Redesigning a Minibinder for an Xcc1710-like Domain-Containing Protein

The target is an Xcc1710-like domain-containing protein from Pseudomonadota, and the binder is a minibinder of 88 residues.

Target sequence: MVTADRKVIQSYGKNGFKISNENFTGPILVFPSLVTAWDVPETPKDLEITHFAPLIGADDVDVVLFGGGEKAVFLPPDIREMLNAQGLAVESMDTGAACRTYNVLLAEERRIAAALYPTQ

Starting binder sequence: NEFEEENFAMLAFLDSIMRDVLMLVEKGDEEAREDFKSMKRIYRRLKREGASNLEIFKEILKNLKSEKLAREFLEDFRTLKRIFRRLR

The predicted pose of the binder on its target:
Amino acid sequence: MVTADRKVIQSYGKNGFKISNENFTGPILVFPSLVTAWDVPETPKDLEITHFAPLIGADDVDVVLFGGGEKAVFLPPDIREMLNAQGLAVESMDTGAACRTYNVLLAEERRIAAALYPTQ
Amino acid sequence: NEFEEENFAMLAFLDSIMRDVLMLVEKGDEEAREDFKSMKRIYRRLKREGASNLEIFKEILKNLKSEKLAREFLEDFRTLKRIFRRLR
């Protein structure tokens, strides 16, 4: 019996995500034990350091998989440096890659979270 | 144990890419349907022959018709190796 209530990403698309049999619309943050709406601008290029506050506050995250949508979106160097100073390494990729990578790292019980925009 | 971790991680990775291709099949992608059939055939054959999950992944890559999927999955593999090295 698998008793862990771990959040596995089942599908993704333009309308959102299906995670552990629950549907979510819009941008989300995925932790192994928790999925939350991610209160961010519609355009990933408008992200600021304050949008990463929930990830900075999490004690159990070392790597953030950032899914910027249909294509990878890379954070400005100053934002990435500020997150690194807080102990967070950010890996930028498209949302599909982030979902696939997250599920592998989750299975390996690694200290990770995903920050995801839907695809278009 | 890096090798042991890679083998288990490779199984999770194979599951992840199969799920992604199946998602495309469900959306009516004909090339994905052919690739999904090929991936299943390769997995069953090589698993029966005792191949490692890494060997299965490599054979799948060689046989994907979709160049886009092959590039994406190879890049995913490279990213995972980089992240695992960082996380130890």
């Amino acid at each position: 019996m698998v008793t862990a209530d771990r959040k596995v990403i089942q599908s993704y698309g333009k309308n959102g995500f299906k995670i552990s049999n629950e549907n979510f619309t819009g941008p989300i943050l995925v932790f192994p034990s928790l999925v939350t709406a991610w209160d961010v601008p519609e355009t990933p290029k408008d992200l600021e350091i304050t949008h990463f506050a929930p990830l900075i506050g999490a004690d159990d995250v070392d790597v953030v998989l950032f899914g910027g949508g249909e294509k990878a979106v890379f954070l400005p160097p100053d934002i990435r440096e500020m997150l690194n100073a807080q102990g967070l390494a950010v890996e930028s990729m498209d949302t599909g890659a982030a979902c696939r990578t997250y599920n592998v790292l989750l299975a390996e019980e690694r200290r990770i979270a995903a920050a995801l925009y839907p695809t278009q | 144990n890096e090798f042991e971790e890679e083998n288990f991680a490779m199984l999770a990775f194979l599951d992840s890419i199969m799920r992604d291709v199946l998602m495309l099949v469900e959306k009516g992608d004909e090339e994905a349907r052919e690739d999904f059939k090929s991936m299943k055939r390769i997995y069953r054959r090589l698993k029966r022959e005792g191949a490692s999950n890494l060997e299965i992944f490599k054979e799948i890559l060689k046989n994907l018709k979709s160049e886009k999927l092959a590039r994406e999955f190879l890049e995913d593999f490279r990213t995972l190796k980089r992240i695992f090295r960082r996380l130890r």

Every structure and every change in binding described here is computed by a model; none of it has been measured in a laboratory.

The first design carries one mutation, Phe13→Ile, and is compared with the baseline, meaning the best design so far, which for now is the starting sequence. Phe13 sits in the binder's first helix, where its aromatic ring packs against the target's Val104. Isoleucine is also hydrophobic, but it is smaller, branched and not aromatic. Predicted affinity of the binder for the target following Phe13→Ile, with the baseline as reference, decreases by a large margin. The model no longer places the binder on the target with any confidence, so there are no new contacts to read. A likely reason is that isoleucine cannot replace the bulk of the ring beside Val104. The baseline stays as it was.

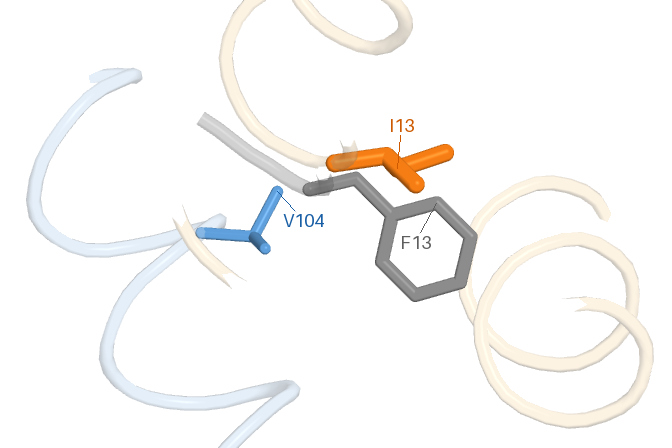
Close-up of Phe13→Ile with the target's Val104; the old side chain is gray, the new one orange and the target's residue blue. Here and below, any dashes link polar atoms that lie close in one sampled model; some don't hold up in repeat predictions, and the text doesn't count them.

The next design combines two mutations, Glu5→Tyr and Leu80→Gln. Glu5 lies in the loop ahead of the first helix, close to the target's Glu108, so two negative charges face each other there. Leu80, in the fourth helix, packs on the target's Thr101, Val104 and Leu105. After Glu5→Tyr and Leu80→Gln, the binder is predicted to hold on to the target more loosely than the baseline does. Tyr5 now packs on Glu108, while Gln80 keeps Thr101 and Val104 but loses Leu105. The binder's Ser16 also shifts its hydrogen bond from the backbone of the target's Arg100 to Asn103. A polar glutamine is probably a poorer partner than leucine for a greasy patch, but the two mutations were made together, so the loss cannot be assigned to either one. Neither is carried forward.

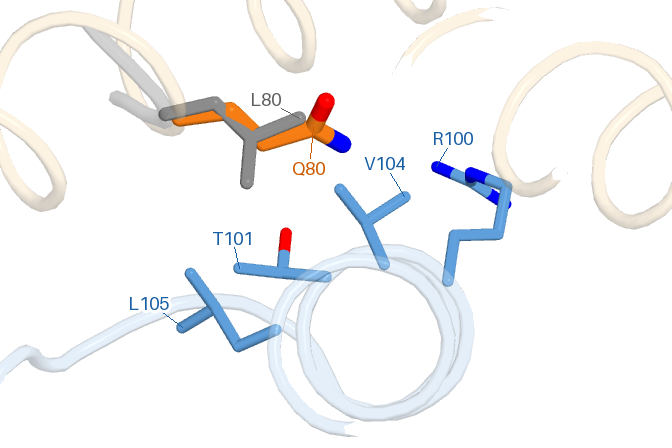
Close-up of Leu80→Gln with the target's Arg100, Thr101, Val104 and Leu105.

Phe73→Asn comes next. Phe73 is in the fourth helix, and its ring packs on the target's Arg100. Asparagine is smaller and polar, able to form hydrogen bonds but offering no aromatic surface. Phe73→Asn is predicted to weaken binding to the target severely. As with Phe13→Ile, the model finds no binding arrangement it trusts, so the new contacts are unknown. The probable cause is the loss of the aromatic ring, which suits the positively charged, flat end of an arginine. The baseline is unchanged.

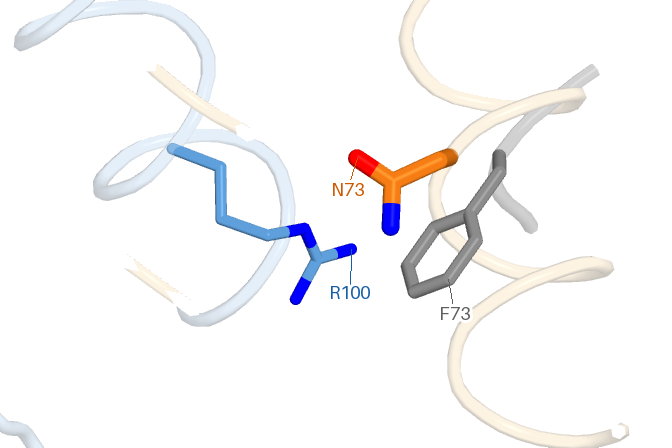
Close-up of Phe73→Asn with the target's Arg100.

The same position is then changed to a hydrophobic residue, Phe73→Leu. The question is whether greasiness alone can serve where the phenylalanine ring packs on Arg100. In the predictions, the Phe73→Leu variant behaves as a compromised binder relative to the baseline, though the drop is less drastic than with asparagine. Leu73 has no steady contact with the target, and Ser16 loses its hydrogen bond to the backbone of Arg100. Leucine is smaller than phenylalanine and has no ring, which probably leaves Arg100 without a good partner. The baseline keeps Phe73.

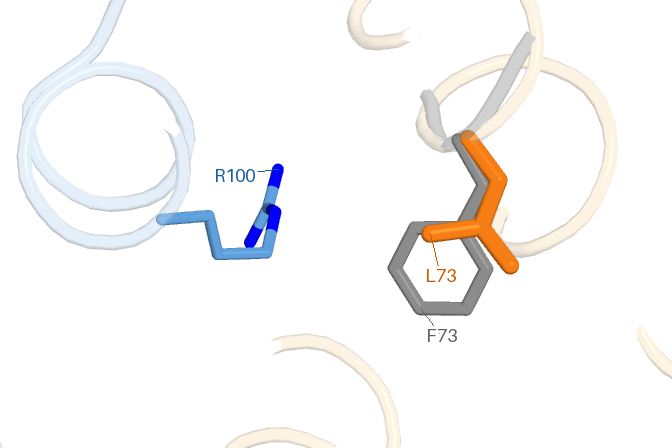
Close-up of Phe73→Leu with the target's Arg100.

Attention moves along the fourth helix to Ile83→Val. Ile83 packs on the target's Glu91 and Leu105. Valine has the same branched, hydrophobic character but is one carbon shorter. With Ile83→Val, binding is predicted to come out much weaker than for the baseline. Oddly, Val83 still packs on both Glu91 and Leu105. Other binder residues even gain contacts: Asp76 with Ala97, Thr79 with Met93, and Leu87 with Leu105. The contacts therefore do not explain the result; the smaller side chain may fill the space less well, but that is only a guess. The baseline keeps Ile83.

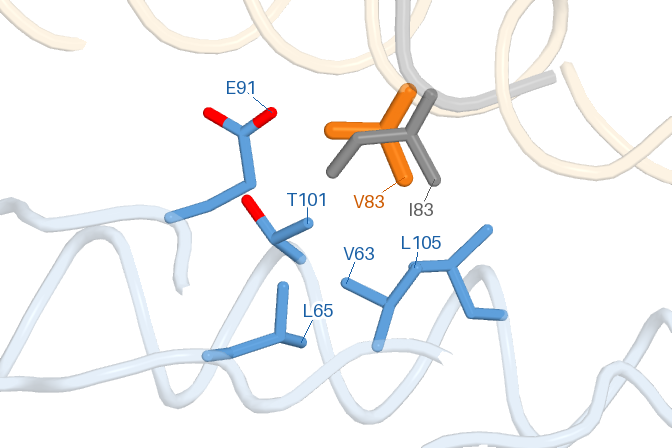
Close-up of Ile83→Val with the target's Val63, Leu65, Glu91, Thr101 and Leu105.

The following design pairs Val25→Ala with Ile83→Leu. Val25, in the first helix, has no steady contact with the target. Ile83 is the residue just described, and leucine matches its size while placing the branch differently. Relative to the baseline, Val25→Ala and Ile83→Leu together are predicted to favor complex formation with the target. Ala25 still touches nothing on the target, and Leu83 packs on Glu91 but no longer on Leu105, which the binder's Leu87 now contacts instead. Leucine's full size may be what valine lacked at position 83, but without either mutation tested alone, the gain belongs to the pair. Both are carried forward, and the baseline now has Ala25 and Leu83.

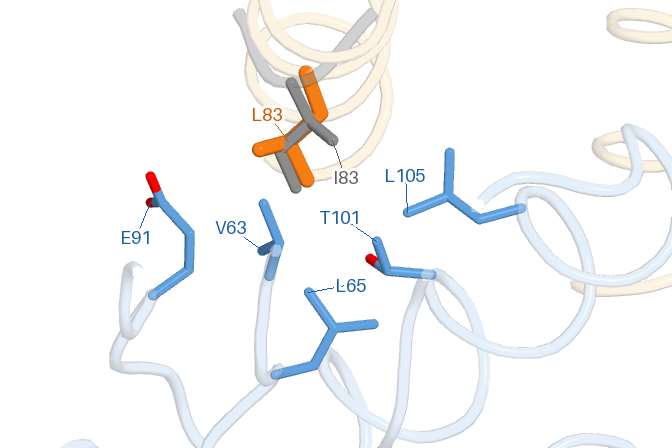
Close-up of Ile83→Leu with the target's Val63, Leu65, Glu91, Thr101 and Leu105.

On this new baseline, the next mutation is Glu6→Asn. Glu6 is in the loop before the first helix and has no steady contact with the target. Asparagine removes its negative charge but keeps a polar side chain. Predicted affinity of the binder for the target following Glu6→Asn, with the baseline as reference, increases. Asn6 forms a hydrogen bond with the target's Glu108. Some contacts disappear in exchange: the hydrogen bond from Ala9's backbone to Glu108, the packing of Ala12 on Val104, and that of Leu87 on Arg110. A neutral, polar side chain is likely a better neighbor for the acidic Glu108 than another acid. Asn6 joins Ala25 and Leu83 in the baseline.

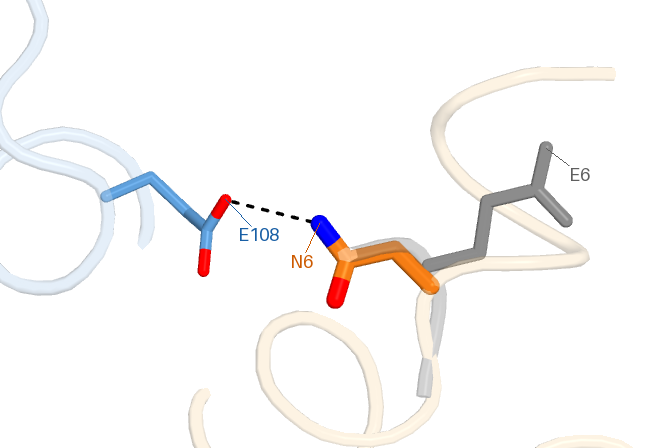
Close-up of Glu6→Asn with the target's Glu108.

Next is Lys81→Gln, in the fourth helix. Lys81 has no steady contact with the target, and the mutation swaps a positive charge for a neutral polar group. After Lys81→Gln, the binder is predicted to hold on to the target about as tightly as the baseline does. Gln81 makes no steady contact either. Elsewhere, Phe8 no longer packs on Glu108, and Lys27 loses its hydrogen bond to the backbone of the target's Tyr12. A side chain that does not touch the target probably has little direct say in binding. The baseline keeps Lys81.

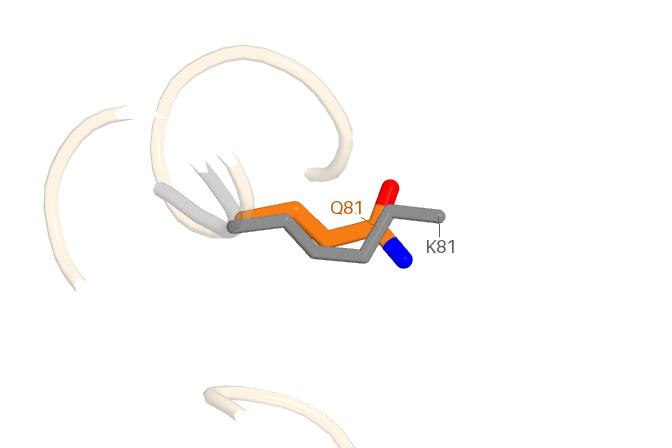
Close-up of Lys81→Gln; no target residue is close enough to be drawn.

Two mutations follow together, Ser16→Ala and Tyr43→Phe. Ser16, in the first helix, packs on the target's Arg100 and its side chain hydrogen-bonds to that residue's backbone. Tyr43, in the second helix, has no steady contact with the target. Ser16→Ala with Tyr43→Phe is predicted to leave binding to the target essentially unchanged from the baseline. Ala16 still packs on Arg100 but cannot make the hydrogen bond, and Phe43 remains away from the target. Ala12 gains packing on Val104 and Leu87 on Arg110, while Phe8 loses Glu108 and Lys27 loses its bond to Tyr12. The gains may offset the losses, though the pair alone cannot show what each mutation does. Neither is carried forward.

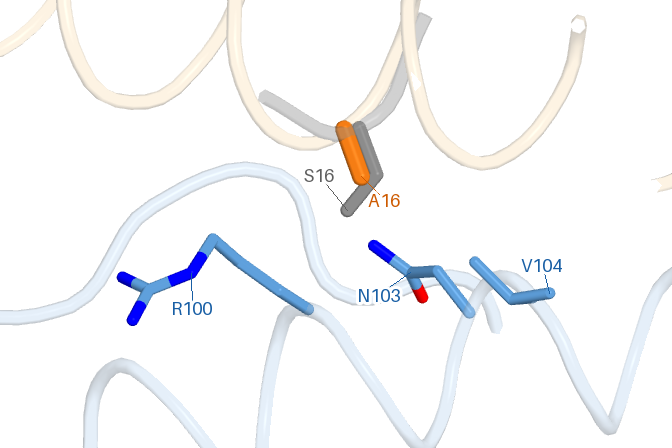
Close-up of Ser16→Ala with the target's Arg100, Asn103 and Val104.

Another pair comes next, Ser38→Thr in the second helix and Ala51→Lys in a loop. Neither original residue has a steady contact with the target. In the predictions, the Ser38→Thr and Ala51→Lys variant behaves as a binder equivalent to the baseline. Thr38 and Lys51 do not reach the target either, and the only change in contacts is that Leu87 packs on Arg110. Distance from the interface is the simplest explanation. The baseline stays the same.

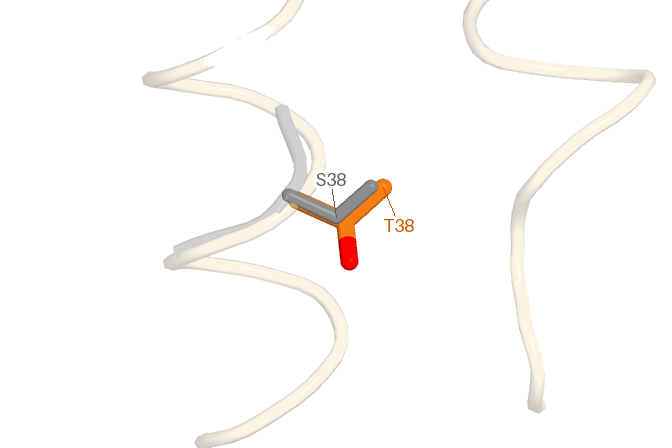
Close-up of Ser38→Thr; no target residue is close enough to be drawn.

Ser16→Ala is now tried alone, which separates it from Tyr43→Phe. What is at stake is again the side-chain hydrogen bond to the backbone of Arg100. With Ser16→Ala, binding is predicted to come out about equal to the baseline. Ala16 keeps its packing on Arg100, Ala12 gains packing on Val104, and Lys27 loses its hydrogen bond to Tyr12. This suggests that the serine's hydrogen bond is not essential, perhaps because the small alanine still packs in the same place. Ser16 remains in the baseline.

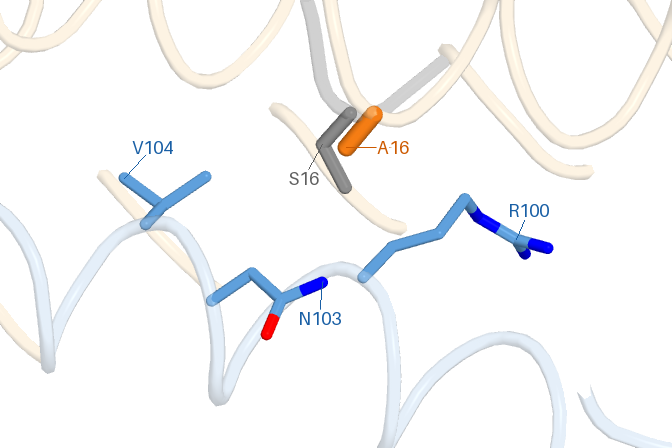
Close-up of Ser16→Ala, tested alone, with the target's Arg100, Asn103 and Val104.

Glu72→Trp replaces an acid in the fourth helix that only grazes the target's Arg100 with the largest aromatic side chain. Relative to the baseline, Glu72→Trp is predicted to leave complex formation with the target much as it was. Trp72 does pack on Arg100, and Ala12 gains Val104, but Ser16 no longer packs on Arg100. The new aromatic contact may partly displace an older one, leaving little net benefit. The baseline keeps Glu72.

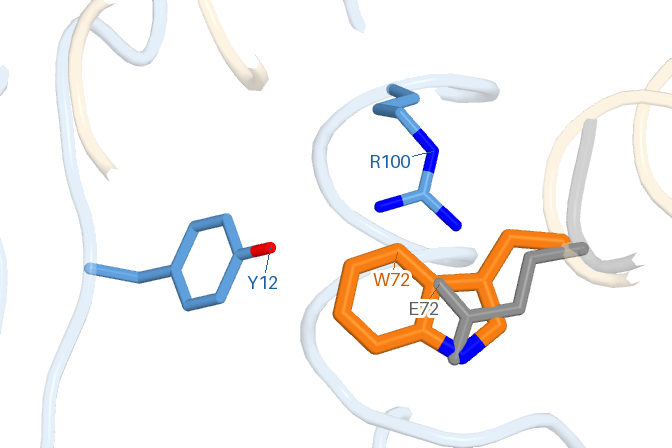
Close-up of Glu72→Trp with the target's Tyr12 and Arg100.

Glu67→Lys reverses a charge, also in the fourth helix, at a residue with no steady contact with the target. Predicted affinity of the binder for the target following Glu67→Lys, with the baseline as reference, is maintained. Lys67 makes no steady contact, and no other contact changes. Even a full charge reversal probably matters little this far from the target. Glu67 stays.

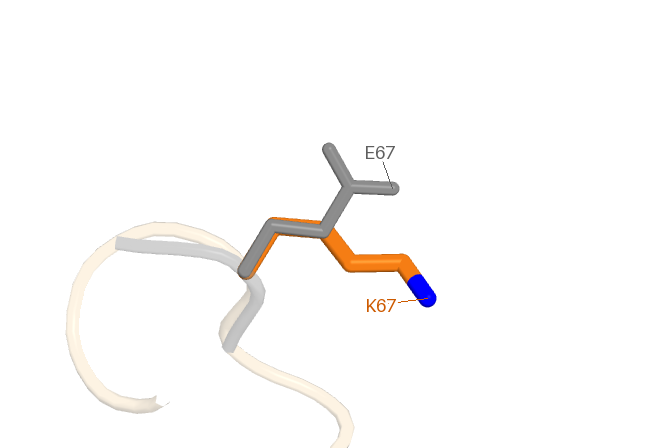
Close-up of Glu67→Lys; no target residue is close enough to be drawn.

Ala9→Ser adds a small polar group in the first helix, where Ala9 packs on the target's Glu108. After Ala9→Ser, the binder is predicted to hold on to the target about as tightly as the baseline does. The contacts nevertheless rearrange. Ser9 hydrogen-bonds to Glu108 through its backbone, not its new hydroxyl. Ala12 packs on Val104, Glu72 forms a salt bridge with Arg100, and Leu87 packs on Arg110. Against that, Asn6 loses its hydrogen bond to Glu108, and Phe8 loses both Ala107 and Glu108. Gains and losses may roughly cancel. Ala9 is kept.

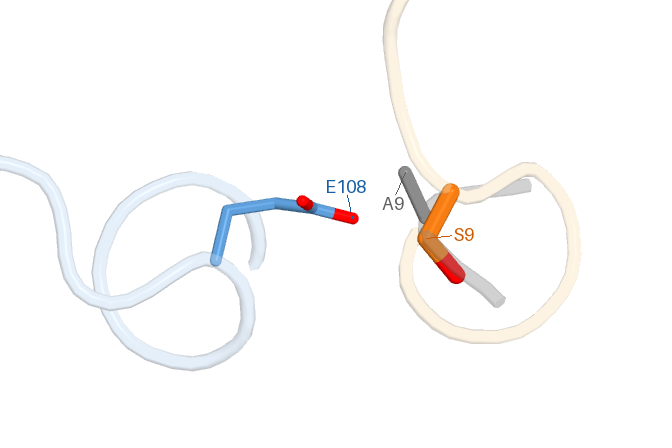
Close-up of Ala9→Ser with the target's Glu108.

Arg19→Gln changes a first-helix residue that packs on the target's Gln10, trading a long charged side chain for a shorter neutral one. Arg19→Gln is predicted to leave binding to the target about where the baseline has it. Gln19 still packs on Gln10, and its side chain gains hydrogen bonds to the backbone of the target's Ile9 and Gln10. Polar contacts of this kind often replace bonds to water, which may be why they add no clear benefit. Arg19 remains.

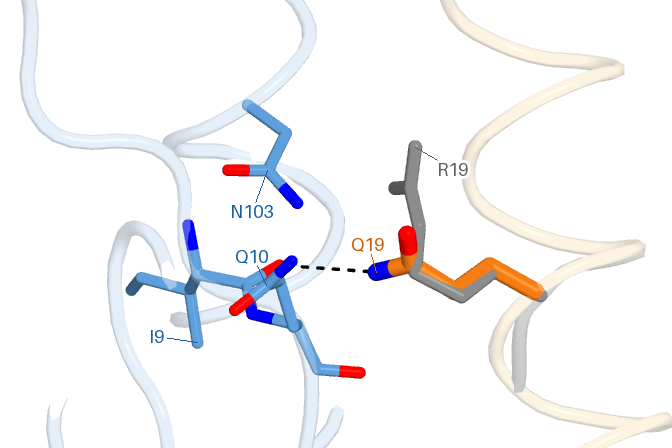
Close-up of Arg19→Gln with the target's Ile9, Gln10 and Asn103.

Position 16 is then changed once more, with Ser16→Pro. The serine's packing on Arg100 and its hydrogen bond to that residue's backbone are again what is replaced, this time by a rigid residue that fits poorly inside helices. In the predictions, the Ser16→Pro variant behaves as a severely compromised binder relative to the baseline. The model cannot settle on a binding arrangement, so no contacts can be described. Since alanine is tolerated here, the missing hydrogen bond is unlikely to be the cause; proline's disruption of the first helix is the more plausible one. The baseline keeps Ser16.

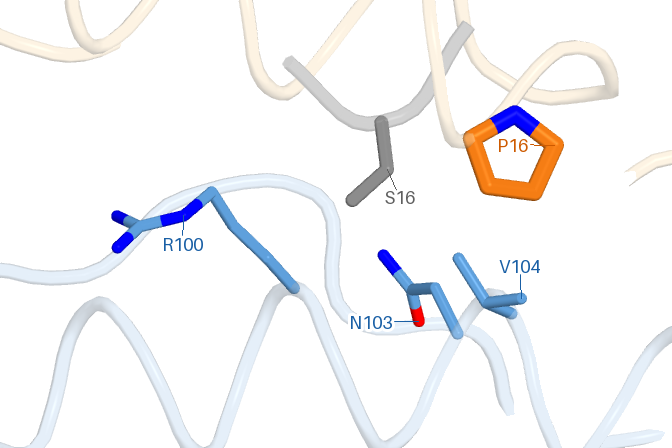
Close-up of Ser16→Pro with the target's Arg100, Asn103 and Val104.

The best design overall is therefore the one that carries Glu6→Asn, Val25→Ala and Ile83→Leu, and it is predicted to bind far better than the starting design.

Final binder sequence: NEFEENNFAMLAFLDSIMRDVLMLAEKGDEEAREDFKSMKRIYRRLKREGASNLEIFKEILKNLKSEKLAREFLEDFRTLKRLFRRLR

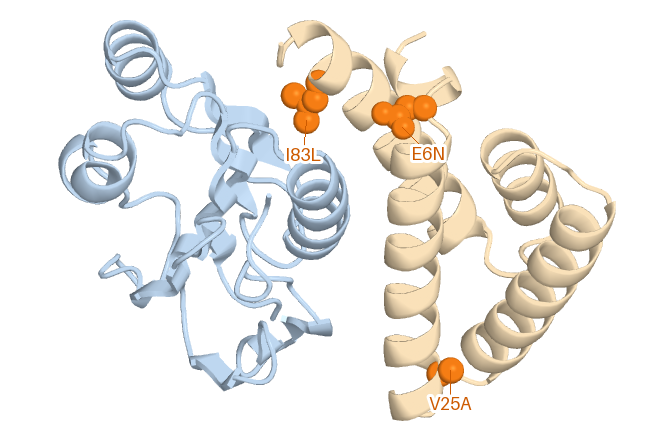
The whole final complex, with the target in pale blue, the binder in pale orange, and the side chains that differ from the start shown as orange spheres.

What this target wants, according to the predictions, is a binder whose first and fourth helices carry the interface. Aromatic side chains matter most clearly at two positions: Phe13 beside the target's Val104, where isoleucine is strongly disfavored, and Phe73 against Arg100, where both leucine and asparagine do worse. Position 83 favors a hydrophobic side chain larger than valine. Leucine is the present choice there, although its benefit was seen only alongside Val25→Ala. Leu80 also looks best left hydrophobic, with the caution that glutamine was tested only together with Glu5→Tyr.

Charge should complement the target. In the final model, Asp20 and Asp76 form salt bridges with Arg100, and Arg82 forms one with Glu91; none of these was mutated, so their importance is inferred from contacts alone. Near Glu108, the predictions favor a neutral polar residue at position 6 over an acid.

Other positions are more forgiving. Position 16 accepts serine or alanine, position 9 alanine or serine, position 19 arginine or glutamine, and position 72 glutamate or tryptophan. Changes at positions 67 and 81, which do not touch the target, make little difference. The predictions also advise against proline at position 16 in the first helix, against giving up the rings at 13 and 73, and against assuming that a new contact means tighter binding: several designs gain contacts without any predicted improvement, and Ile83→Val gains them while getting much worse.